# Designing a minibinder against a Methanocella HEAT repeat protein

The target was a HEAT repeat domain-containing protein from Methanocella, or possibly one domain of it.

Target sequence: MSDIAGLKDRDPKVRKKAVIAVGDAGGSGAVEELIALLDDPDDDVRLEAVVALGKIGDPRAVEPLIKKLKSYDYFYVRKKAGYTLYTFLKQERLDEGLRQKIRANWRSWYLT

Starting binder: SEEEEAEEVYELLKEVYEKLKEIAEEEGIDKAYEKREEIAEEVAKDASEPVQEFVRLMASMALIQVFFPEDFEDFDFEEEFLEYLKQ

Folding the sequences together gives this model.
């Protein structure tokens, strides 16, 4: 509740703290808000959103994370997105279509 | 053998990381990123061609250890190298 409100705070330090807290809680209730934060103007917030989405493991994050991997973001944000997608591949329940989509895009994150 | 090459990949990427970490500490992370392929080529110069190519491709993943050292240990570079050889 208050953690979700912090996701929209004007101060990026407050947003970053909220992102970390939401990811640690592990619930899917804030996934759409975290996906939106992949485009946050602050690079620490973007990076922590990648981390939080990986911790939650909700497959809604797969396509947004692929987009981030292929973006013009800083290399460490892009590579964390790639690693996070790799952790999705370890999930027993991941849909086969999403697995194939991750695997089709993995080469691009190796090359960049 | 391919098994030996796969084991070598992990060790070479560790060496790439250590060299890139030194550059990042002395000249900044952006400089280390710029030099990643040069360092990978130097480190893997005596390895087989598929090992050289894979280590070069994965050089940025070696560098990410500066921020997320546990990611390197969790990522199975040997398995991914063997999968790479099948394509």
């Amino acid at each position: 509740m208050s953690d979700i409100a912090g996701l929209k705070d004007r101060d990026p330090k407050v947003r970053k703290k909220a992102v970390i807290a939401v990811g640690d809680a592990g619930g899917s209730g804030a996934v759409e808000e975290l996906i939106a934060l992949l485009d946050d103007p602050d690079d620490d917030v973007r990076l922590e959103a990648v981390v939080a989405l990986g911790k939650i493991g909700d497959p809604r994050a797969v396509e947004p994370l692929i987009k981030k991997l292929k973006s013009y973001d800083y290399f460490y944000v892009r590579k964390k997105a790639g690693y996070t997608l790799y952790t999705f591949l370890k999930q027993e329940r991941l849909d086969e279509g999403l697995r194939q989509k991750i695997r089709a895009n993995w080469r691009s994150w190796y090359l960049t | 053998s391919e098994e030996e090459e796969a084991e070598e990949v992990y060790e070479l990427l560790k060496e790439v990381y250590e060299k890139l970490k030194e550059i990042a500490e002395e000249e900044g992370i952006d400089k280390a990123y710029e030099k990643r392929e040069e360092i990978a080529e130097e480190v893997a110069k005596d390895a087989s061609e598929p090992v050289q190519e894979f280590v070069r491709l994965m050089a940025s993943m070696a560098l990410i250890q500066v921020f997320f050292p546990e990611d390197f240990e969790d990522f199975d570079f040997e398995e991914e190298f063997l999968e790479y050889l099948k394509q």

None of these binders was made or assayed, so every structure and binding effect described here is a prediction.

## Helix 2, the loop and the flanking contacts

The first trial swapped binder tyrosine 33 to asparagine and scored below the starting design. From helix 2, the tyrosine had rested against target Phe75 and hydrogen-bonded to target Arg78 and the backbone of target Thr112. The variant could not be placed reliably, perhaps because asparagine is too short to reach that surface.

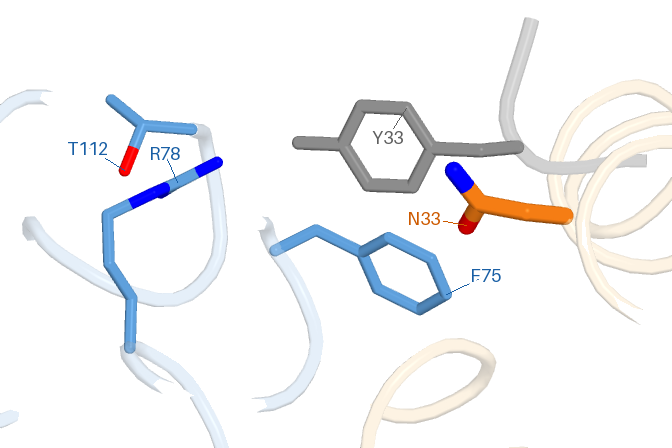
Tyrosine 33 to asparagine near target Phe75, Arg78 and Thr112, with the old side chain gray, the new one orange and target residues blue. Each close-up shows one of several predicted models, with close polar atoms joined by dashes; only those that persist from model to model count as bonds in the text.

Trial 2, phenylalanine 68 to proline, was disfavored by the calculation. In the loop after helix 3, the binder's ring had lain against target Leu47 and Lys80. Proline offers less nonpolar surface and restricts the backbone, and either could explain why no dependable binding mode emerged.

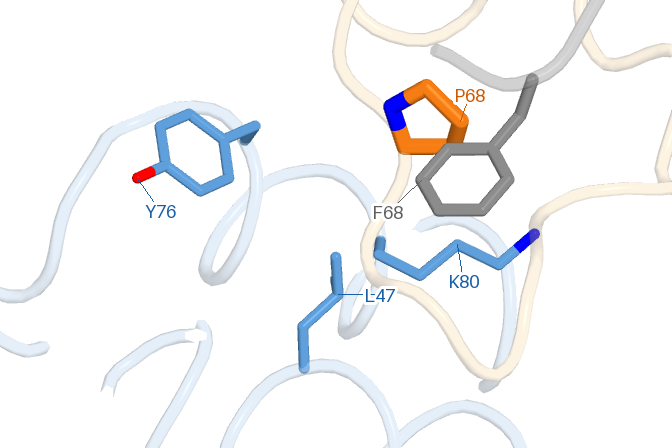
Phenylalanine 68 to proline, overlaid on the earlier pose near target Leu47, Tyr76 and Lys80.

Trial 3 combined leucine 57 to isoleucine, methionine 58 to glutamate and glutamate 80 to aspartate, and scored far below the start. On helix 3, binder Leu57 had touched target Leu111, and binder Met58 target Tyr110. On helix 4, binder Glu80 had met target Trp106 and hydrogen-bonded to Tyr110. The variant's position was uncertain. A new charge beside this nonpolar patch may have hurt, but the trial could not separate the swaps.

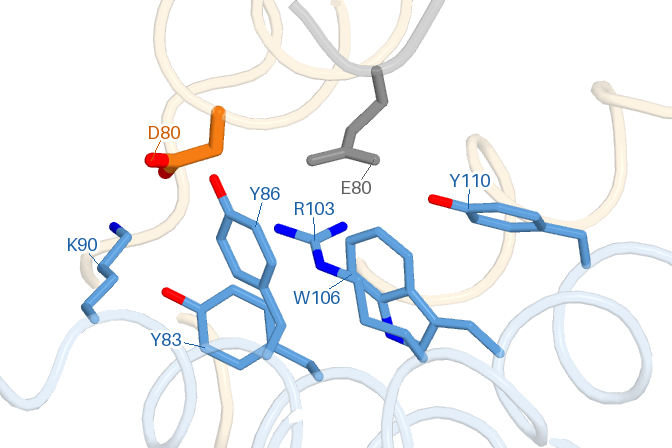
Glutamate 80 to aspartate, overlaid on the earlier pose near target Tyr86, Arg103, Trp106 and Tyr110.

## Along helix 3

In trial 4, phenylalanine 67 to lysine improved the modelled interface and became the current lead. The ring, at the end of helix 3, had contacted target Tyr76. Lysine kept that contact and also reached target Leu47, while binder Asp30 gained a hydrogen bond to target Tyr74 and binder Glu79 a salt bridge to target Lys90. A long, flexible side chain probably suited this spot because it can lie along a ring while leaving its charge in water.

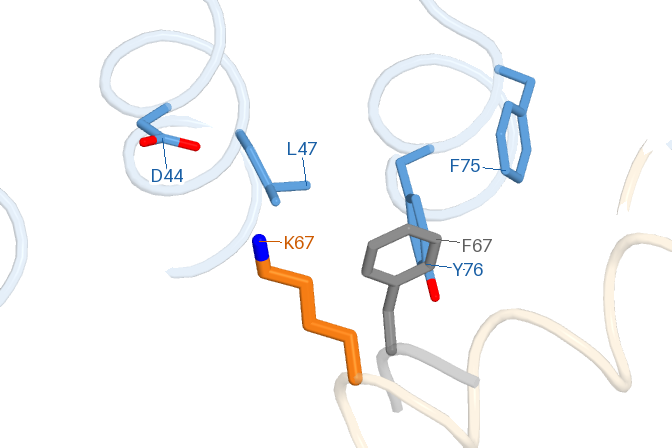
Phenylalanine 67 to lysine, with target Asp44, Leu47, Phe75 and Tyr76.

Trial 5, phenylalanine 54 to alanine, was expected to reduce affinity relative to the current lead. Neither side chain touched the target consistently, yet binder Asp30 lost its hydrogen bond, and binder Met61 and Lys67 parted from target Tyr83 and Leu47, respectively. The large ring may have supported helix 3 from within the binder.

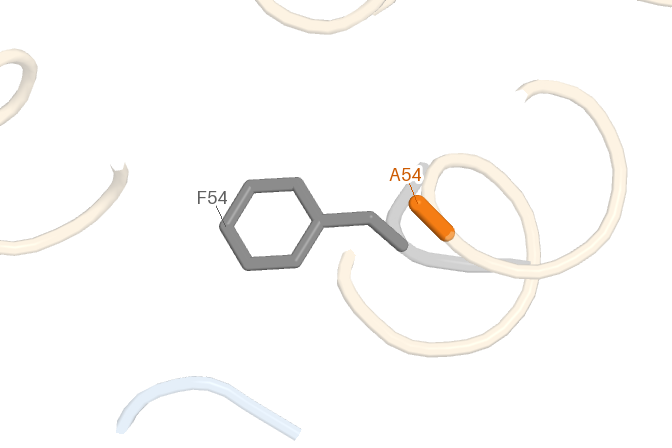
Phenylalanine 54 to alanine, with the old binder overlaid on the new pose and no target residue close enough to draw.

## The loop, helix 4 and their neighbors

Swapping binder phenylalanine 75 to leucine in trial 6 left the score essentially unchanged, and the current lead stayed. This loop residue had sat against target Tyr83 and Tyr86, whereas leucine met Tyr86 and Trp106. An aliphatic group could apparently stand in for the ring among these aromatics.

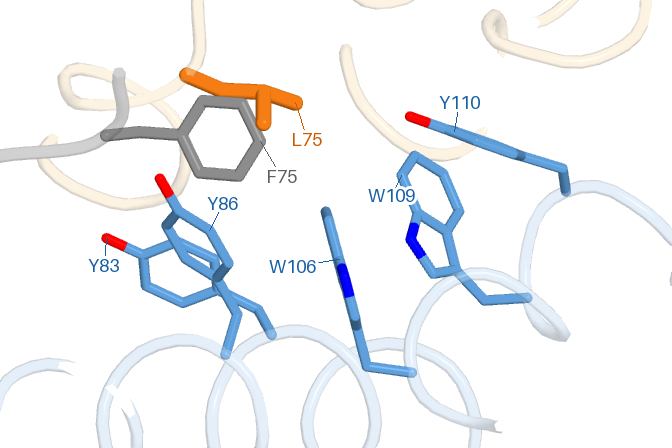
Binder phenylalanine 75 to leucine, with target Tyr83, Tyr86 and Trp106.

The modelled interface deteriorated in trial 7, which swapped glutamate 80 to leucine. In the current lead, the glutamate lay against target Tyr86 and Trp106 and formed a salt bridge with target Arg103. Leucine retained only the Tyr86 contact, suggesting that nonpolar bulk could not replace a carboxylate reaching the arginine.

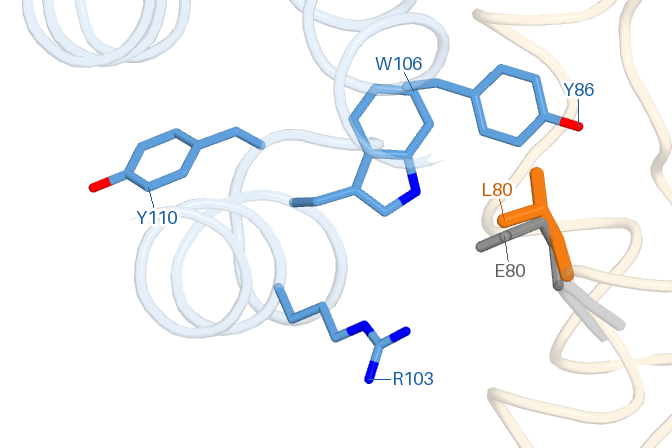
Glutamate 80 to leucine, with target Tyr86, Arg103 and Trp106.

Trial 8 brought together lysine 31 to alanine, aspartate 74 to asparagine and phenylalanine 75 to isoleucine. It scored about level with the current lead and was not kept. Binder position 31, on helix 2, stayed clear of the target, and the isoleucine preserved the contacts with target Tyr83 and Tyr86. Binder Asp74 had only grazed target Tyr86, while the asparagine hydrogen-bonded to target Tyr83 and, through the backbone, to target Lys90. These added bonds brought no net gain.

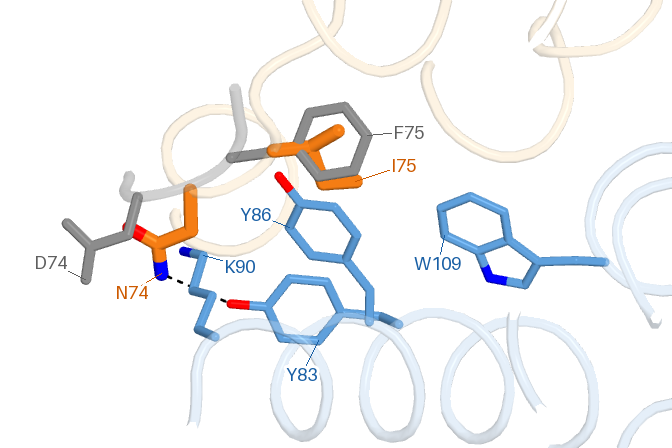
Binder phenylalanine 75 to isoleucine and aspartate 74 to asparagine, with target Tyr83, Tyr86 and Lys90.

In trial 9, aspartate 30 to valine, serine 60 to glutamine and aspartate 76 to tyrosine were together strongly disfavored. Each original residue had made a hydrogen bond: binder Asp30 on helix 2 to target Tyr74, binder Ser60 on helix 3 to target Lys79, and binder Asp76 in the loop, through the backbone, to target Tyr86. No trustworthy complex was predicted. Lost polar contacts or added bulk could have been responsible, with no single swap clearly to blame.

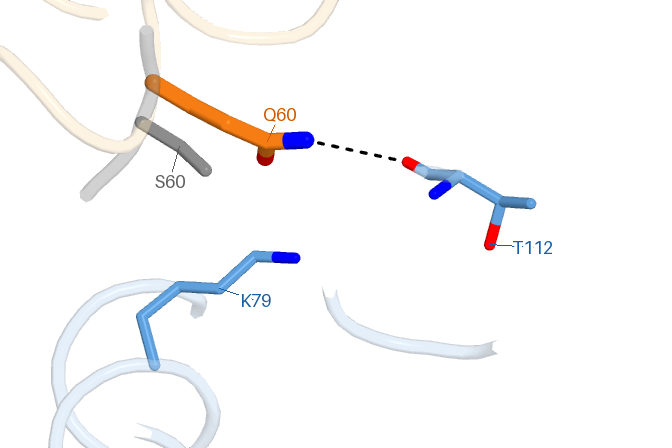
Serine 60 to glutamine, with target Lys79 and Thr112.

## Helices 2 and 3

Trial 10, alanine 62 to valine, was expected to enhance affinity and gave a new current lead. Neither residue at this helix 3 position contacted the target steadily. Nearby, however, binder Met61 gained contact with target Gly82, and binder Ile64 with target Lys80 and Tyr83, although the binder's Glu79 salt bridge disappeared. The larger side chain may have adjusted how the helix sat within the binder.

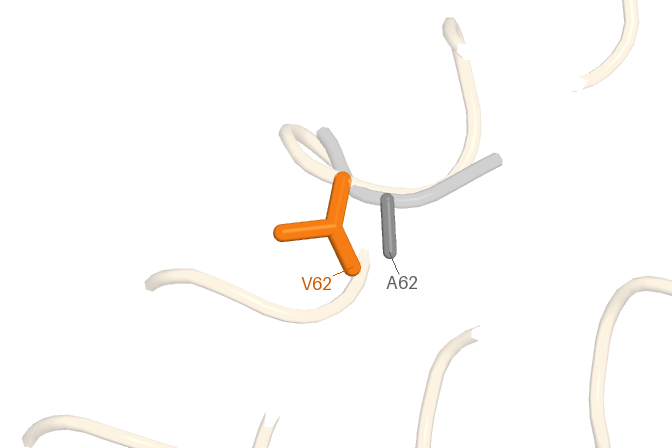
Alanine 62 to valine, with no target residue near enough to draw.

With tyrosine 33 to lysine, trial 11 scored below the current lead. Lysine still lay against target Phe75 but lacked the tyrosine's hydrogen bond to target Arg78. The hydrogen bonds from binder Asp30 and Ser60 also went, and new contacts, including binder Arg36 against target Phe75, apparently did not compensate in this background.

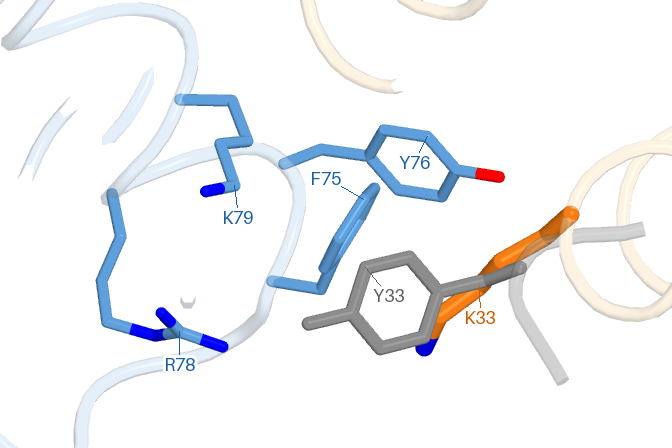
Tyrosine 33 to lysine, with target Phe75, Tyr76, Arg78 and Lys79.

## Around target Tyr86 and Trp106

Trial 12 made the binder's phenylalanine 75 to isoleucine swap alone, and the calculation disfavored it. The ring now spanned target Tyr83, Tyr86 and Trp106, but isoleucine reached only the tyrosines. Binder Ile64 also lost the contacts gained in trial 10. The smaller side chain seemed to fit less well here, despite the level result in trial 8.

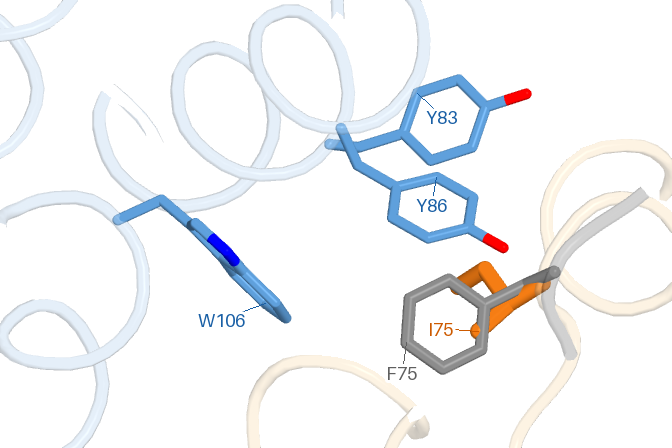
Binder phenylalanine 75 to isoleucine, with target Tyr83, Tyr86 and Trp106.

Binder phenylalanine 75 to aspartate, in trial 13, scored far below the current lead. The ring's contacts with the same aromatics gave way to an unresolved binding mode. Unlike leucine or isoleucine, aspartate would have put a charge in this hydrophobic site, probably at a high cost in lost hydration.

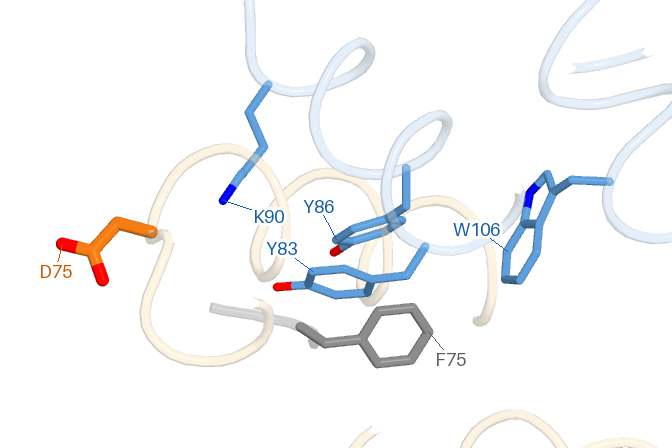
Binder phenylalanine 75 to aspartate, overlaid on the earlier pose near target Tyr83, Tyr86, Lys90 and Trp106.

Trial 14 swapped glutamate 80 to aspartate, and the modelled interface deteriorated sharply. Glutamate had touched target Tyr86 and paired with target Arg103, whereas the variant could not be positioned with confidence. Aspartate keeps the charge but is one carbon shorter, so reach evidently mattered too. This swap may therefore have contributed to the result of trial 3.

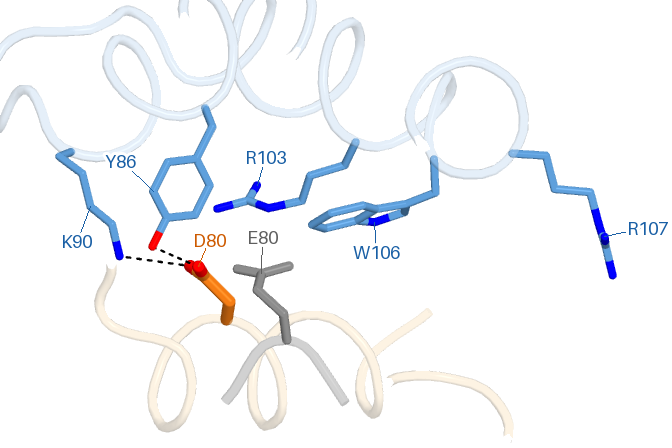
Glutamate 80 to aspartate, with target Tyr86, Arg103, Trp106 and Arg107.

## Across the target's aromatic surface

Trial 15, serine 60 to leucine, was expected to reduce affinity greatly. Leucine touched target Phe75 and Lys79 but could not make serine's hydrogen bond to Lys79. Binder Met61 also lost hold of target Lys79 and Gly82, and binder Tyr33 of target Arg78. A larger residue probably crowded the site, which would fit the glutamine in trial 9 as well.

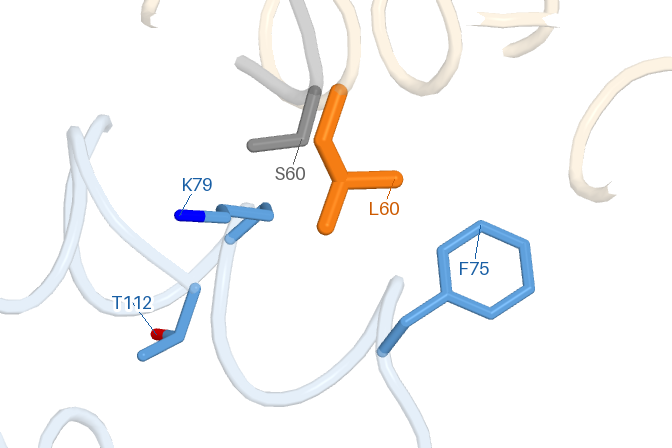
Serine 60 to leucine, with target Phe75, Lys79 and Thr112.

Trial 16 paired tyrosine 33 to lysine with phenylalanine 75 to isoleucine. It scored above the current lead and replaced it, although each swap alone had been disfavored. As before, the lysine kept target Phe75 without bonding to Arg78, and the isoleucine kept target Tyr83 and Tyr86 without Trp106. Binder Asp30 moved its hydrogen bond from target Tyr74 to Tyr76, binder Arg36 met target Phe75, and binder Gln65 met target Tyr83, while binder Ser60 lost its hydrogen bond. The pair may have let the binder settle differently, but the contacts did not fully explain the reversal.

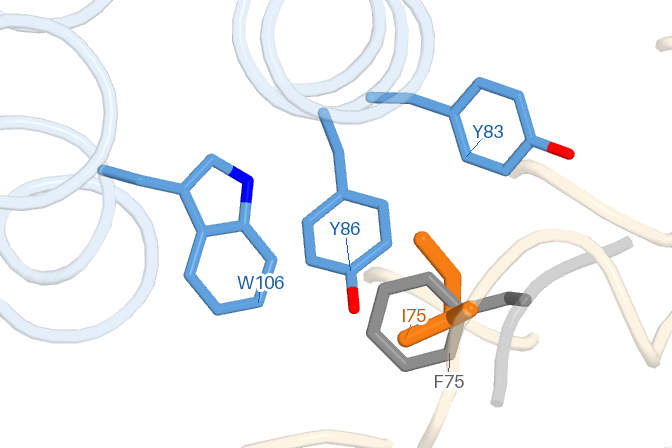
Binder phenylalanine 75 to isoleucine, with target Tyr83, Tyr86 and Trp106.

The calculation strongly disfavored trial 17, methionine 58 to serine with lysine 67 to glutamate. Binder Met58 had rested on target Trp109 and Tyr110, and binder Lys67 on target Tyr76. No reliable placement remained. Serine removed nonpolar surface and glutamate reversed a charge, so either or both could have done the damage.

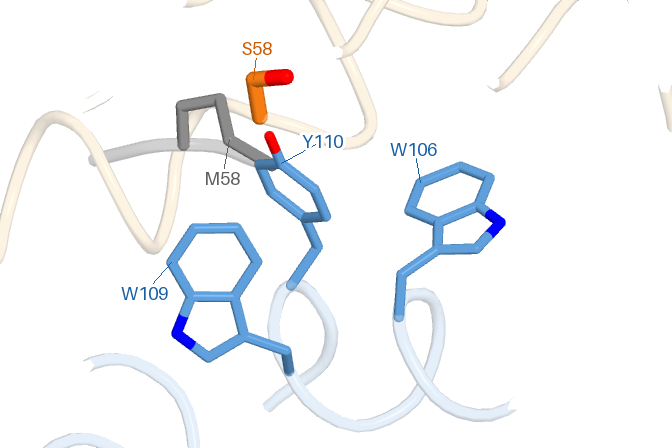
Methionine 58 to serine, with target Trp106, Trp109 and Tyr110.

Trial 18 combined arginine 36 to methionine, glutamate 73 to aspartate and glutamate 78 to lysine. The modelled interface improved, and all three were carried into the current lead. On helix 2, methionine only brushed target Phe75, which the arginine had lain against. Binder positions 73, in the loop, and 78, on helix 4, had no lasting target contact before or after. Elsewhere, binder Lys33 gained target Tyr76, binder Leu57 gained target Leu111 and binder Met58 gained target Trp106, while binder Glu80 lost its bridge to target Arg103. The benefit looked indirect and could not be assigned to one swap.

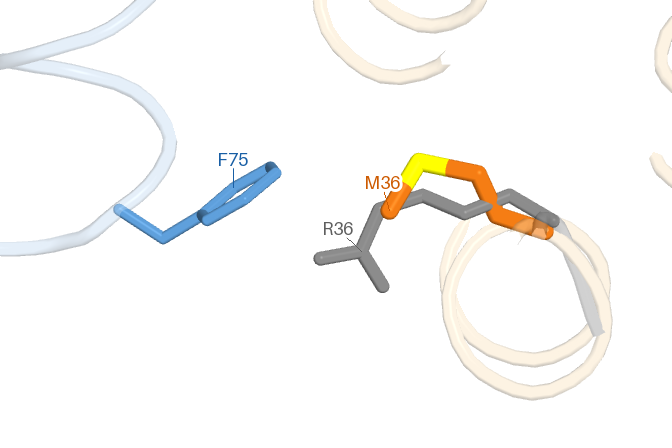
Arginine 36 to methionine, with target Phe75.

In trial 19, lysine 33 to tyrosine with lysine 67 to alanine scored far below the current lead. Both binder lysines had lain against target Tyr76, and Lys33 against target Phe75 too. The variant's binding mode was uncertain. Alanine was probably too short to cover Tyr76, and tyrosine may no longer have suited a binder carrying Ile75, but the effects were not separated.

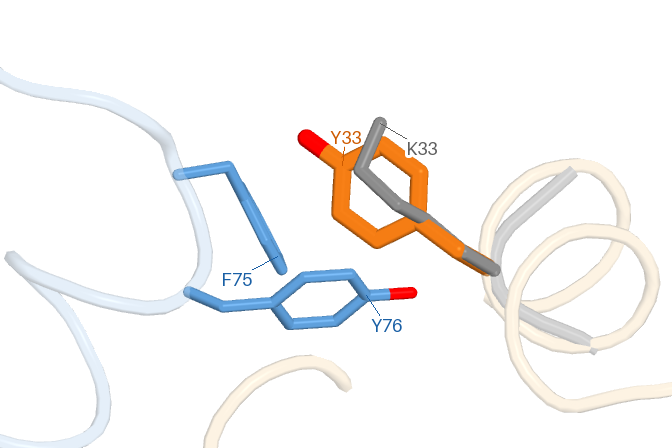
Lysine 33 to tyrosine, overlaid on the earlier pose near target Phe75 and Tyr76.

## The interface as a whole

The best design came from trial 18. It scored far above the start, had a confidently predicted interface, and carried the new residues Lys33, Met36, Val62, Lys67, Asp73, Ile75 and Lys78.

Final binder: SEEEEAEEVYELLKEVYEKLKEIAEEEGIDKAKEKMEEIAEEVAKDASEPVQEFVRLMASMVLIQVKFPEDFDDIDFKEEFLEYLKQ

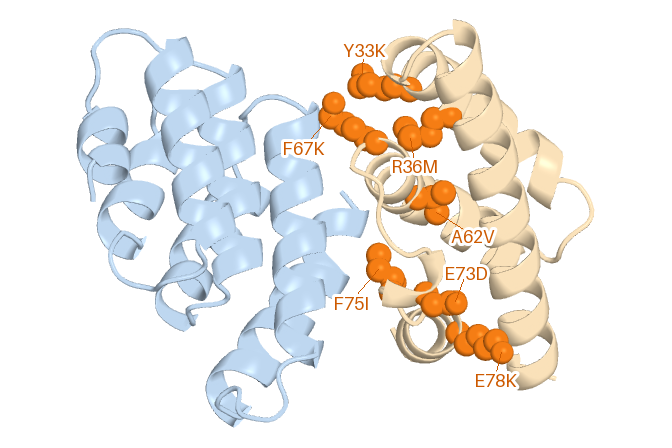
The final complex, with the target pale blue, the binder pale orange and side chains that differ from the start as orange spheres.

The predictions favored nonpolar cover for the target's aromatic surface. On helix 3, binder Leu57, Met58, Met61 and Ile64 together covered target Lys79, Lys80, Tyr83, Trp106, Tyr110 and Leu111. In the loop, binder Phe68 met target Leu47 and Val51, and binder position 75 called for a hydrophobic side chain against target Tyr83, Tyr86 and Trp106. Around target Phe75 and Tyr76, the calculation preferred lysine at binder position 67, and at 33 only when paired with Ile75.

Acidic binder residues met the target's positive charges in the final model: Glu70 with target Lys80, Asp74 with target Lys90, and Glu80 and Glu83 with target Arg107. Of the residues tried, full-length glutamate was favored at binder position 80 and small serine at 60. Behind the interface, Phe54 and Val62 were each preferred to alanine.

The predictions argued against charge at binder position 75, bulk at 60, proline at 68, asparagine at 33, and a shorter or nonpolar residue at 80. They also favored judging swaps in combination, since two that scored lower separately scored higher together.